The starting design is a 65-residue minibinder with three helices and two strands, set against a bacterial DUF72 domain-containing protein.

Target: MKNKLYMCCSGFFARLWKGFFYPEDLPARDYLQFYSENLNSLEINSTFYRRPTNKTLEKCHQTTPADFKFFIKIPKNFTHIMRLQDTSIKTSEFCEHIHSGLQEKLAGFLYQLPPSFKYSDENLSRIIQTVEQRFLNVVEFRDRSWWNQEVMALLEKFNIHFYDFCKFS

Starting design: MTVIEMLKILKEGFEKGILTKEEAEEIIKKIQQKNSSLRFFFTKDNIFVHYEPTPKDLEELIKNQ

Predicted structure:
């Protein structure tokens, strides 16, 4: 079986990319198609602020090659406002909404946590209870307190991925 | 060499079986030291690298179309 490396850029709708990556005359509605001709994966961050429509998700699926993958950022409301307290039902509904449109092109979900979300048994429990186990889940910690081998082992036990802590050293 | 050029070489080496996951991890960590926006994780079979490209990275991408 062939192992793959996915290069997941963020910021692909940035107007600053016009003239550098996107041709000057390329309309914004064609940016995703052009992007997908050059890269095999995308981190969608607009979902942090706004829930995408089914139509938008279906267009993302239709526009990209068969092996293209999307990572979807979990809404700010769940991670930064509710701080993952009692978010399991809302998250499951959100994830199913995304999956219904992106189908096999959905790679997983990204939980970017605020710097104020520090390690505690309660906060670890909130992560574990919130993630939708049917999907690949990755957490981005923004506080050094999570850099602990016992915590990392526990997250792995629950099949929860996390970005490397190298930037905290 | 730009971050994107290094990632393309790494991707080819990993996908062709020239590099192990462990070897790829060591290389990615070195690239990460040069680009603080770069994050990564592994699944069983795959590597996911998340980053925000610089203008120079973007120019390099379209040169190789």
């Amino acid at each position: 079986m062939k192992n793959k490396l996915y290069m997941c850029c963020s910021g692909f709708f940035a107007r600053l990319w016009k003239g550098f990556f996107y041709p000057e005359d390329l309309p914004a509605r064609d940016y995703l198609q052009f992007y997908s001709e050059n890269l095999n994966s995308l981190e969608i961050n607009s979902t942090f602020y706004r829930r995408p429509t089914n139509k938008t998700l279906e267009k993302c699926h239709q526009t990209t090659p068969a092996d293209f993958k999307f990572f979807i950022k979990i809404p700010k409301n769940f991670t930064h406002i509710m701080r993952l307290q009692d978010t399991s039902i809302k998250t499951s509904e959100f994830c199913e909404h995304i999956h219904s449109g992106l189908q096999e092109k959905l790679a997983g979900f990204l939980y970017q946590l605020p710097p104020s979300f520090k390690y505690s048994d309660e906060n670890l429990s909130r992560i574990i209870q919130t993630v939708e186990q049917r999907f690949l889940n990755v957490v981005e910690f923004r506080d050094r307190s999570w850099w602990n081998q016992e915590v990392m082992a526990l997250l792995e036990k629950f099949n929860i991925h996390f970005y490397d802590f190298c930037k905290f050293s | 060499m730009t971050v994107i050029e290094m990632l393309k070489i790494l991707k080819e080496g990993f996908e062709k079986g020239i590099l192990t996951k462990e070897e790829a991890e060591e290389i990615i960590k070195k690239i990460q030291q040069k680009n603080s926006s770069l994050r990564f994780f592994f699944t069983k079979d795959n590597i996911f690298v998340h980053y925000e490209p610089t203008p120079k990275d973007l120019e390099e991408l379209i040169k190789n179309q």

Binder strand 2 pairs with the target strand running from Lys4 to Cys9, and helix 1 lies against that same stretch. Strand 1 reaches the target's His161 to Asp164, while helix 3 covers target Trp17, Phe20, Phe21 and Phe34. All structures and binding effects here come from computation, not from measurement.

Each variant is built on the best design so far and compared with it. Its edits are dropped unless we say they carry forward.

## Variant 1: strand 1

What does R39Q+F40M do to binding? Binder Arg39 forms salt bridges with target Glu43 and Glu140, and binder Phe40 packs on target Asp164 and bonds to its backbone.

Prediction: It impairs binding. Gln39 bonds to the backbone of target Asp164 but forms no salt bridge, and Met40 has no lasting contact. Either loss could be responsible.

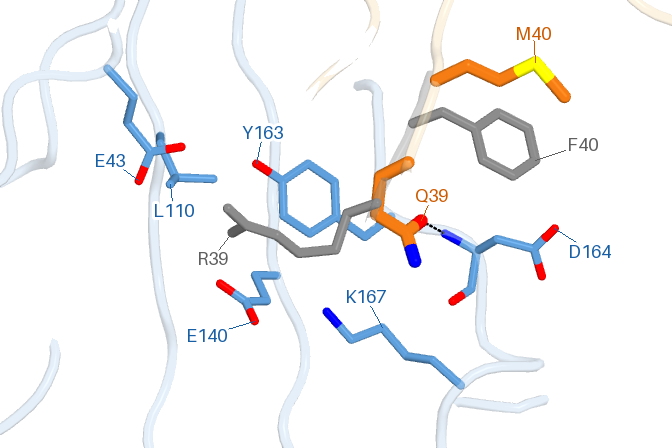
R39Q+F40M near target Glu43, Glu140 and Asp164, with old side chains gray, new ones orange and target residues blue. Each close-up shows one of several predicted models, with close polar atoms joined by dashes; the text goes by what most predictions agree on, which may be fewer bonds.

## Variant 2: the middle of strand 2

Is F48Y+H50F the better binder? Binder Phe48 rests on target Tyr6 and Phe71. Binder His50 packs on target Cys8, Phe71 and Tyr163, hydrogen-bonding to Glu43 and Tyr163.

Prediction: No, it is comparable. Tyr48 adds target Leu136, while Phe50 gives up the hydrogen bonds and reaches target Leu110. Extra packing may offset the lost polar contacts.

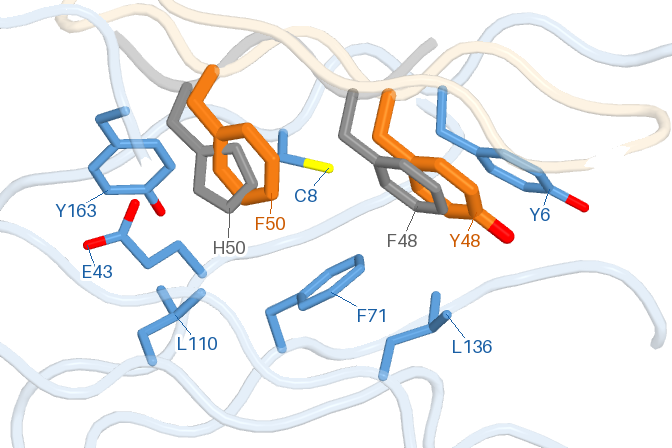
F48Y+H50F among target Tyr6, Glu43, Phe71 and Tyr163.

## Variant 3: along helix 3

What effect should we expect from P55E+I62L? Binder Pro55 lies on target Phe20, and binder Ile62 on target Phe21 and Phe34.

Prediction: Diminished binding. Both replacements keep those partners, but binder Tyr51 loses its backbone bond to target Ser10. A charged glutamate may suit this aromatic surface poorly.

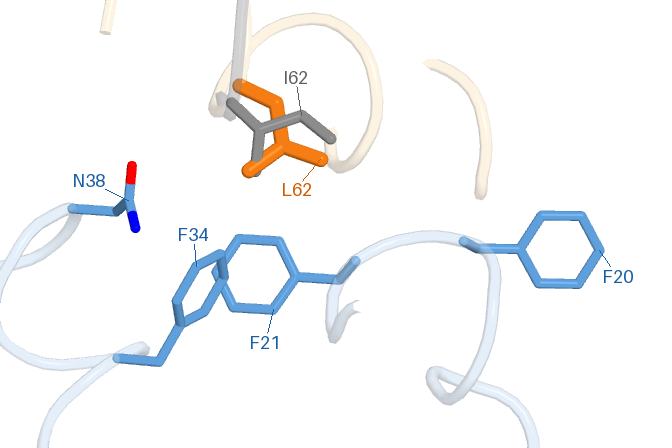
I62L beside target Phe21 and Phe34.

## Variant 4: helices 1 and 3

How does E15N+I62M compare with the best design so far? Binder Glu15 touches target Lys4 and bonds to the Leu5 backbone. Binder Ile62 spans target Phe21 and Phe34.

Prediction: It probably underperforms by a wide margin. Asn15 keeps its contacts, but Met62 loses target Phe34, and binder Lys11 no longer bonds to target Leu5. Removing a negative charge beside target Lys4 may also cost something.

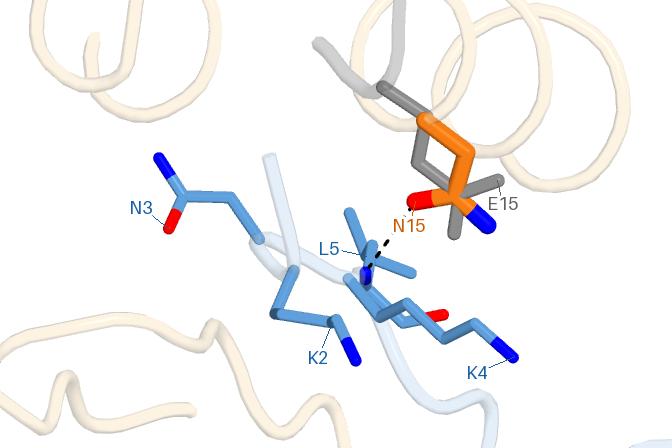
E15N beside target Lys4 and Leu5.

## Variant 5: the C-terminus

What does L61I+Q65N do to binding? Binder Leu61 packs on target Phe21 and Leu39, while binder Gln65 only grazes target Asn38.

Prediction: It leaves binding essentially unchanged. Ile61 keeps both partners and adds target Asn38, to which Asn65 hydrogen-bonds. A bond at this probably exposed edge may gain little over bonding to water.

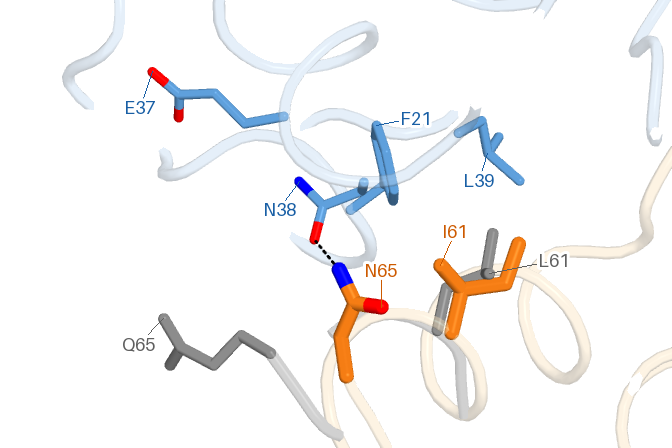
L61I+Q65N near target Phe21, Asn38 and Leu39.

## Variant 6: helix 1 and strand 2

Is K11Q+N46T the better binder? Binder Lys11 packs on target Leu5 and bonds to its backbone. Binder Asn46 touches target Lys4 and Tyr6, bonding to the Lys4 backbone.

Prediction: Yes, it is better, and both edits carry forward. Gln11 keeps its contacts, and Thr46 keeps the packing without the hydrogen bond. Backbone bonds appear from binder Phe14 to target Asn3 and from binder Asp45 to target Lys4. Threonine's preference for strands may help, as may removing a positive charge near the target's lysines.

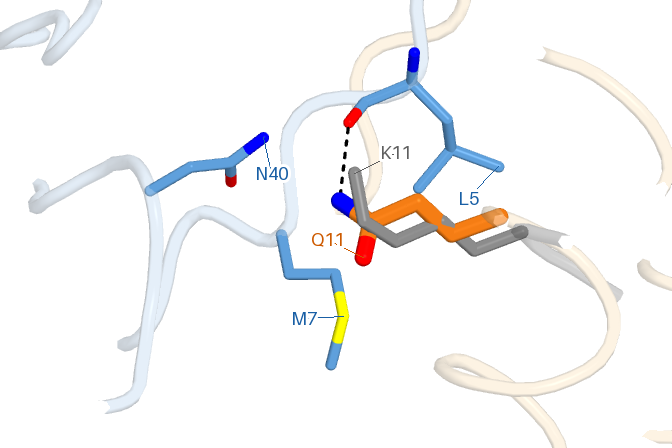
K11Q near target Leu5 and Met7.

## Variant 7: along helix 1

What should we expect from I4L+F14A? Binder Ile4 packs on target Met7. Binder Phe14 covers target Asn3 and Lys4, with a backbone bond to Asn3.

Prediction: Greatly diminished binding. Leu4 slips off target Met7, and Ala14 retains only target Asn3. The helix probably loses support at both ends.

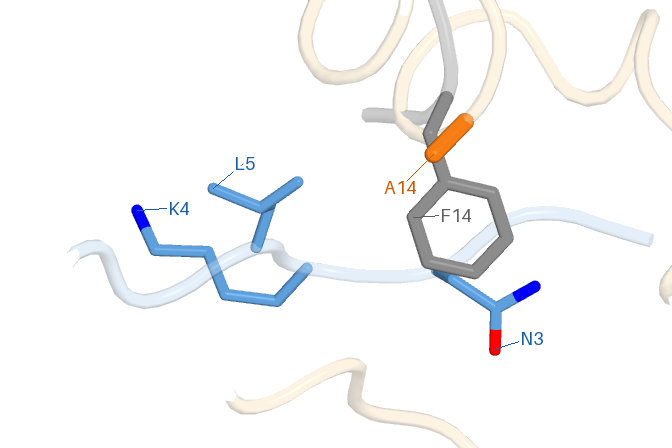
F14A beside target Asn3 and Lys4.

## Variant 8: both strands

How does F40Y+Y51R compare with the best design so far? Binder Phe40 rests on target Asp164, and binder Tyr51 pairs its backbone with target Cys8 and Ser10.

Prediction: It probably falls far behind. Tyr40 gains hydrogen bonds to target Asp164, but Arg51 loses the bond to target Ser10. The end of the strand pairing may be fraying.

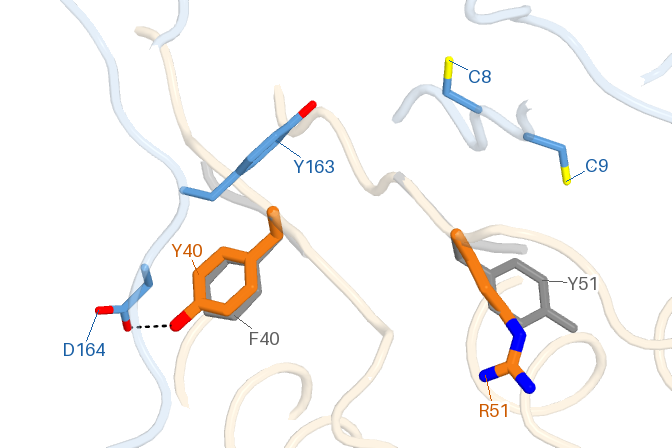
F40Y+Y51R near target Cys8 and Asp164.

## Variant 9: the strand faces

What does F41Y+V49M do to binding? Binder Phe41 sits among target Phe71, Leu136, Val138, His161 and Tyr163. Binder Val49 packs on target Leu5 and pairs with Tyr6 and Cys8.

Prediction: It impairs binding. Both replacements keep their partners, yet binder Gln11 and Phe42 lose bonds to target Leu5 and His161, respectively. A hydroxyl may sit badly in the largely nonpolar pocket, and methionine favors strands less than valine does.

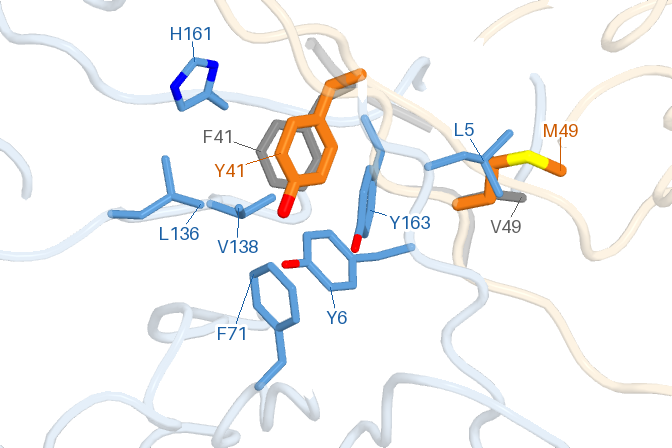
F41Y+V49M near target Leu5, Phe71 and Val138.

## Variant 10: strand 1 and a loop

Is R39Y+E52I the better binder? Binder Arg39 forms a salt bridge with target Glu140 and packs on Tyr163. Binder Glu52 just brushes target Ser10.

Prediction: No, it is worse. Tyr39 keeps only the packing, and Ile52 makes no stable contact. As with R39Q, the missing positive charge is a plausible cause.

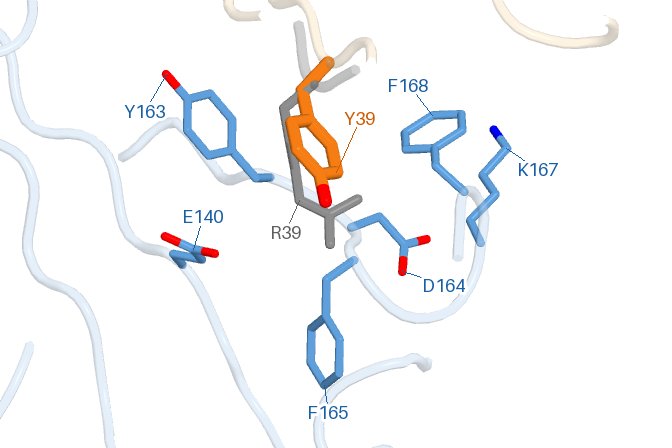
R39Y near target Glu140 and Tyr163.

## Variant 11: two helix positions

What should we expect from F14P+L58E? Binder Phe14 lies on target Asn3 and Lys4, and binder Leu58 on target Trp17 and Phe21.

Prediction: Sharply diminished binding. The binder shifts position, Pro14 loses contact, and Glu58 meets target Phe13 instead. Proline probably disrupts the helix, while a charge is costly to bury against aromatic rings.

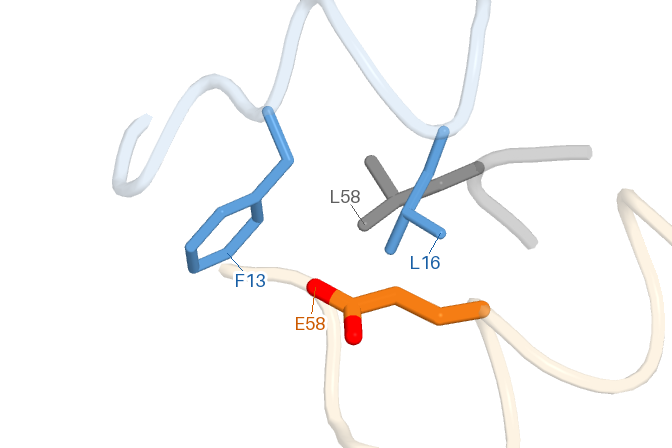
L58E near target Phe13 and Leu16, with the old binder laid onto the new pose.

## Variant 12: strand 2 and helix 3

How does F48Y+L58M compare with the best design so far? Binder Phe48 touches target Tyr6, Phe71, Ala107 and Leu136. Binder Leu58 packs on target Trp17 and Phe21.

Prediction: It probably outperforms that design, and both edits carry forward. Tyr48 keeps all but target Ala107, Met58 keeps both rings, and binder Phe42 loses its bond to target His161. These contacts do not explain the gain. Flexible methionine may fit the rings better, but neither edit is tested alone.

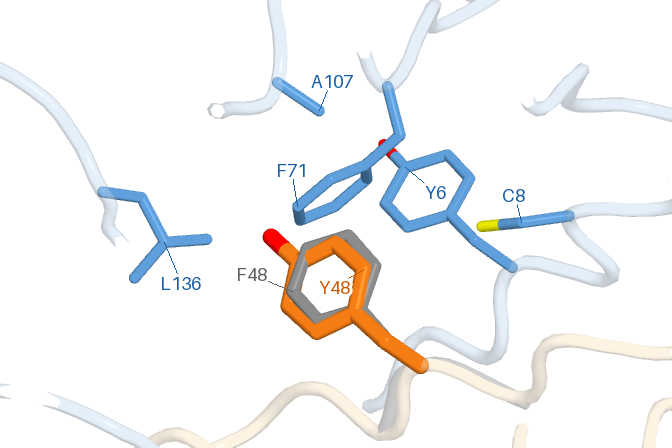
F48Y near target Tyr6, Phe71 and Leu136.

## Variant 13: a loop and strand 2

What does L19I+H50F do to binding? Binder Leu19 skims target Asn3. Binder His50 packs on target Cys8, Phe71 and Tyr163 and bonds to Glu43 and Tyr163.

Prediction: It leaves binding about the same. Ile19 has no lasting contact, and Phe50 keeps the packing alone, suggesting that the histidine's hydrogen bonds are dispensable.

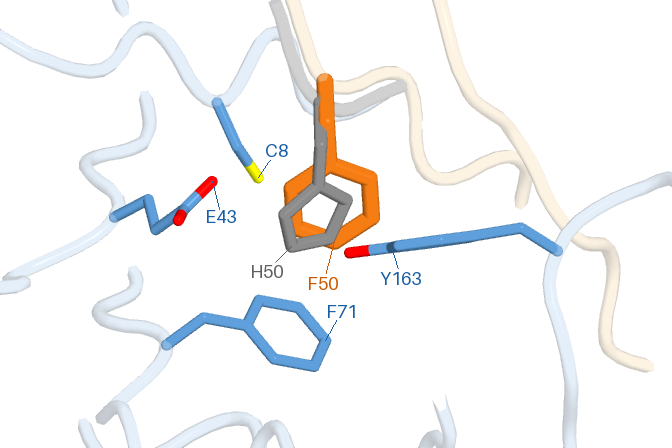
H50F among target Cys8, Glu43, Phe71 and Tyr163.

## Variant 14: two ring positions

Is F41Y+H50W the better binder? Binder Phe41 fills the pocket around target Val138, and shares target Phe71 and Tyr163 with binder His50.

Prediction: No, it is worse. Tyr41 now touches only target His161, hydrogen-bonding to it. Trp50 packs in the histidine's place without its hydrogen bonds. Two enlarged rings may crowd this shared surface.

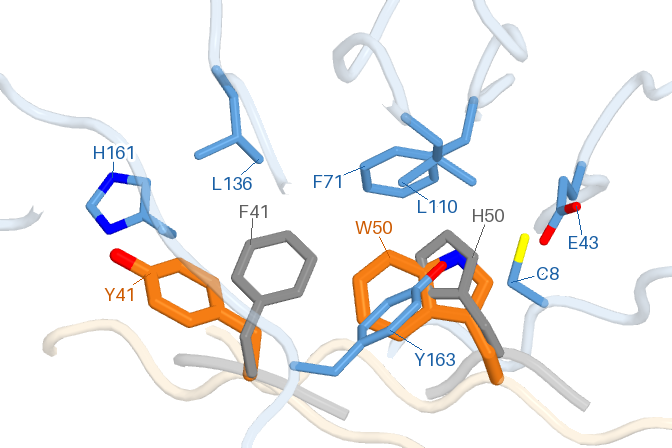
F41Y+H50W near target Phe71, His161 and Tyr163.

## Variant 15: the turn and strand 2

What should we expect from D45R+H50F? Binder Asp45 pairs its backbone with target Lys4, and binder His50 bonds to target Glu43 and Tyr163.

Prediction: No appreciable effect. Arg45 keeps the pairing and adds bonds to target Met1 and Asn3. Phe50 packs on target Cys8, Glu43, Phe71 and Leu110, while binder Arg39 loses its salt bridge to target Glu43. Gains and losses may cancel.

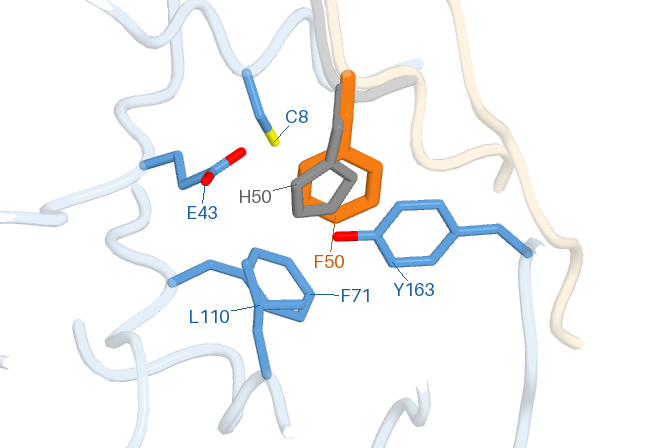
H50F near target Glu43, Phe71 and Leu110.

## Variant 16: two leucines

How does L7T+L61R compare with the best design so far? Binder Leu7 packs on target Met7, and binder Leu61 on target Leu39.

Prediction: It probably underperforms. Thr7 still touches target Met7, but Arg61 loses contact and binder Ile62 leaves target Phe34. Since isoleucine appears tolerated at 61, that position probably needs a nonpolar side chain.

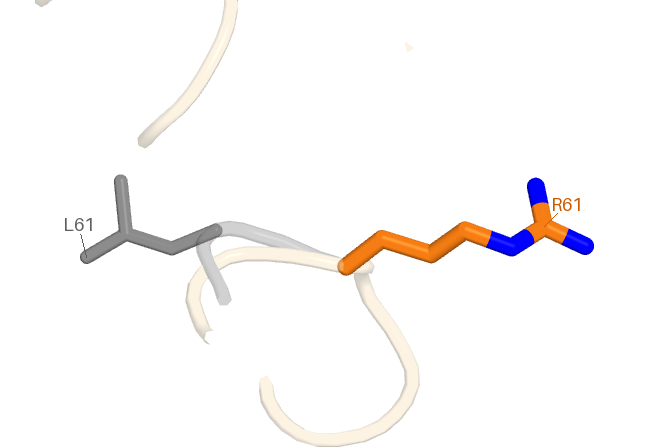
L61R, with the old binder laid onto the new pose and no target residue close enough to draw.

## Variant 17: helix ends

What does F14N+P55M do to binding? Binder Phe14 covers target Asn3 and Lys4. Binder Pro55 rests on target Leu16, Trp17 and Phe20.

Prediction: It severely impairs binding. Met55 keeps its partners, but Asn14 retains only target Asn3, and binder Ile4 and Lys8 leave target Met7. Every variant replacing Phe14 fares badly, suggesting that its ring steadies helix 1, though each includes another edit.

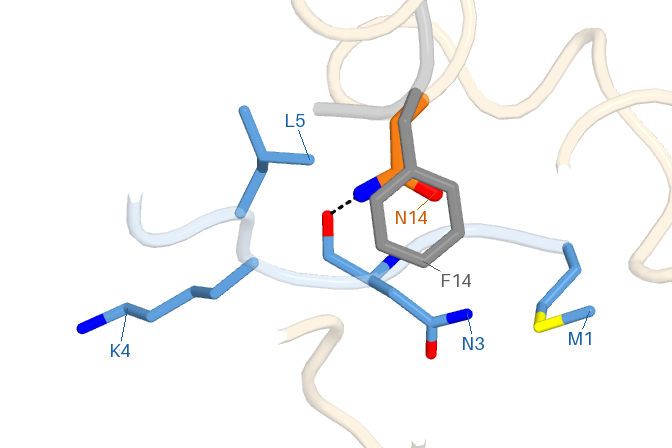
F14N beside target Asn3 and Lys4.

## Variant 18: one edit per strand

Is F40I+T46W the better binder? Binder Phe40 packs on target Asp164 and bonds to its backbone. Binder Thr46 touches target Lys4 and Tyr6.

Prediction: No, it is far worse. Ile40 hardly reaches the target. Trp46 keeps its partners, but backbone bonds from binder Asp45 to target Lys4 and binder Tyr51 to target Ser10 disappear. Tryptophan's bulk may strain the pairing.

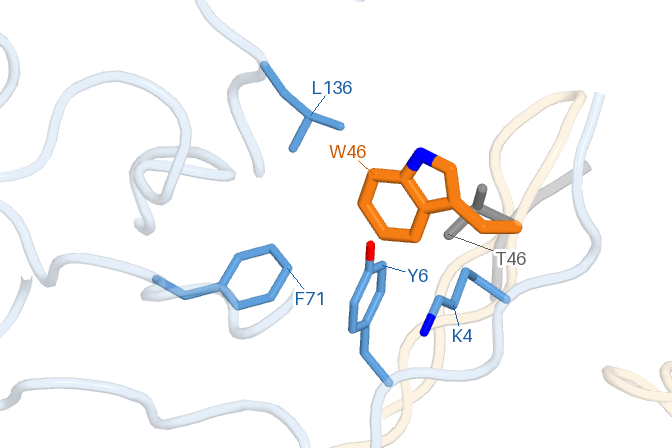
T46W near target Lys4 and Tyr6.

## Variant 19: helix 1 and strand 1

What should we expect from I4S+F40L? Binder Ile4 packs on target Met7, and binder Phe40 has both packing and a backbone bond with target Asp164.

Prediction: Diminished binding. Ser4 loses contact, Leu40 keeps only the backbone bond, and binder Lys8 lets go of target Met7 and Asn38. Reduced packing at both sites is the likely reason.

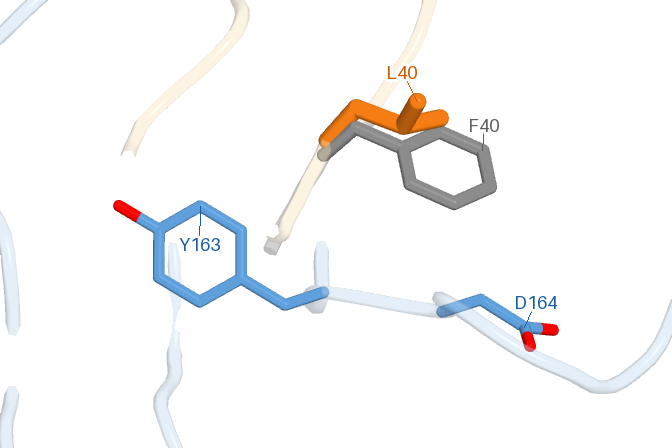
F40L beside target Tyr163 and Asp164.

## What the target favors

The best design overall carries K11Q+N46T+F48Y+L58M. It is predicted to bind better than the starting design, and its interface is modelled with confidence.

Final design: MTVIEMLKILQEGFEKGILTKEEAEEIIKKIQQKNSSLRFFFTKDTIYVHYEPTPKDMEELIKNQ

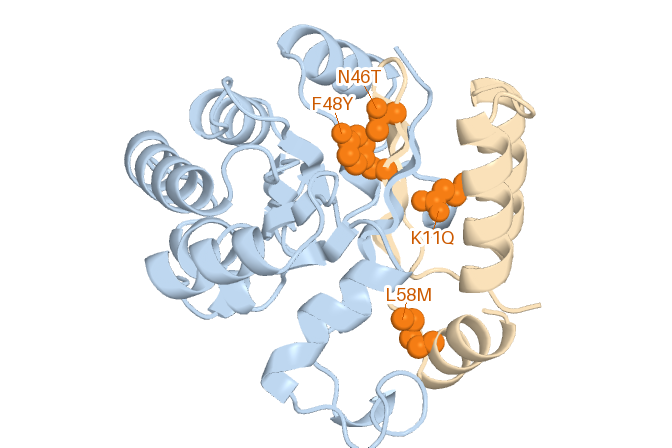
The final complex, with the target pale blue, the binder pale orange and side chains changed from the start as orange spheres.

The predictions favor unbroken backbone pairing between binder residues 45 to 51 and target Lys4 to Ser10, with compact threonine at binder position 46 and valine at 49. On the strands, they favor Phe41 in the pocket around target Val138, Phe40 against target Asp164, and positive Arg39 near target Glu43 and Glu140. Binder position 48 takes tyrosine or phenylalanine, and 50 takes histidine or phenylalanine.

In helix 1, the favored residues are Ile4 and Leu7 on target Met7, Gln11 on target Leu5, and Phe14 and Glu15 by target Lys4. Helix 3 does best presenting nonpolar Pro55, Met58, Leu61 or Ile61, and Ile62 to the target's largely aromatic patch.

The predictions disfavor charges on that face of helix 3, loss of the ring at binder position 14, tyrosine at 41, arginine at 51 and tryptophan at 46 or 50. Because all edits come in pairs, these preferences for single positions remain inferences.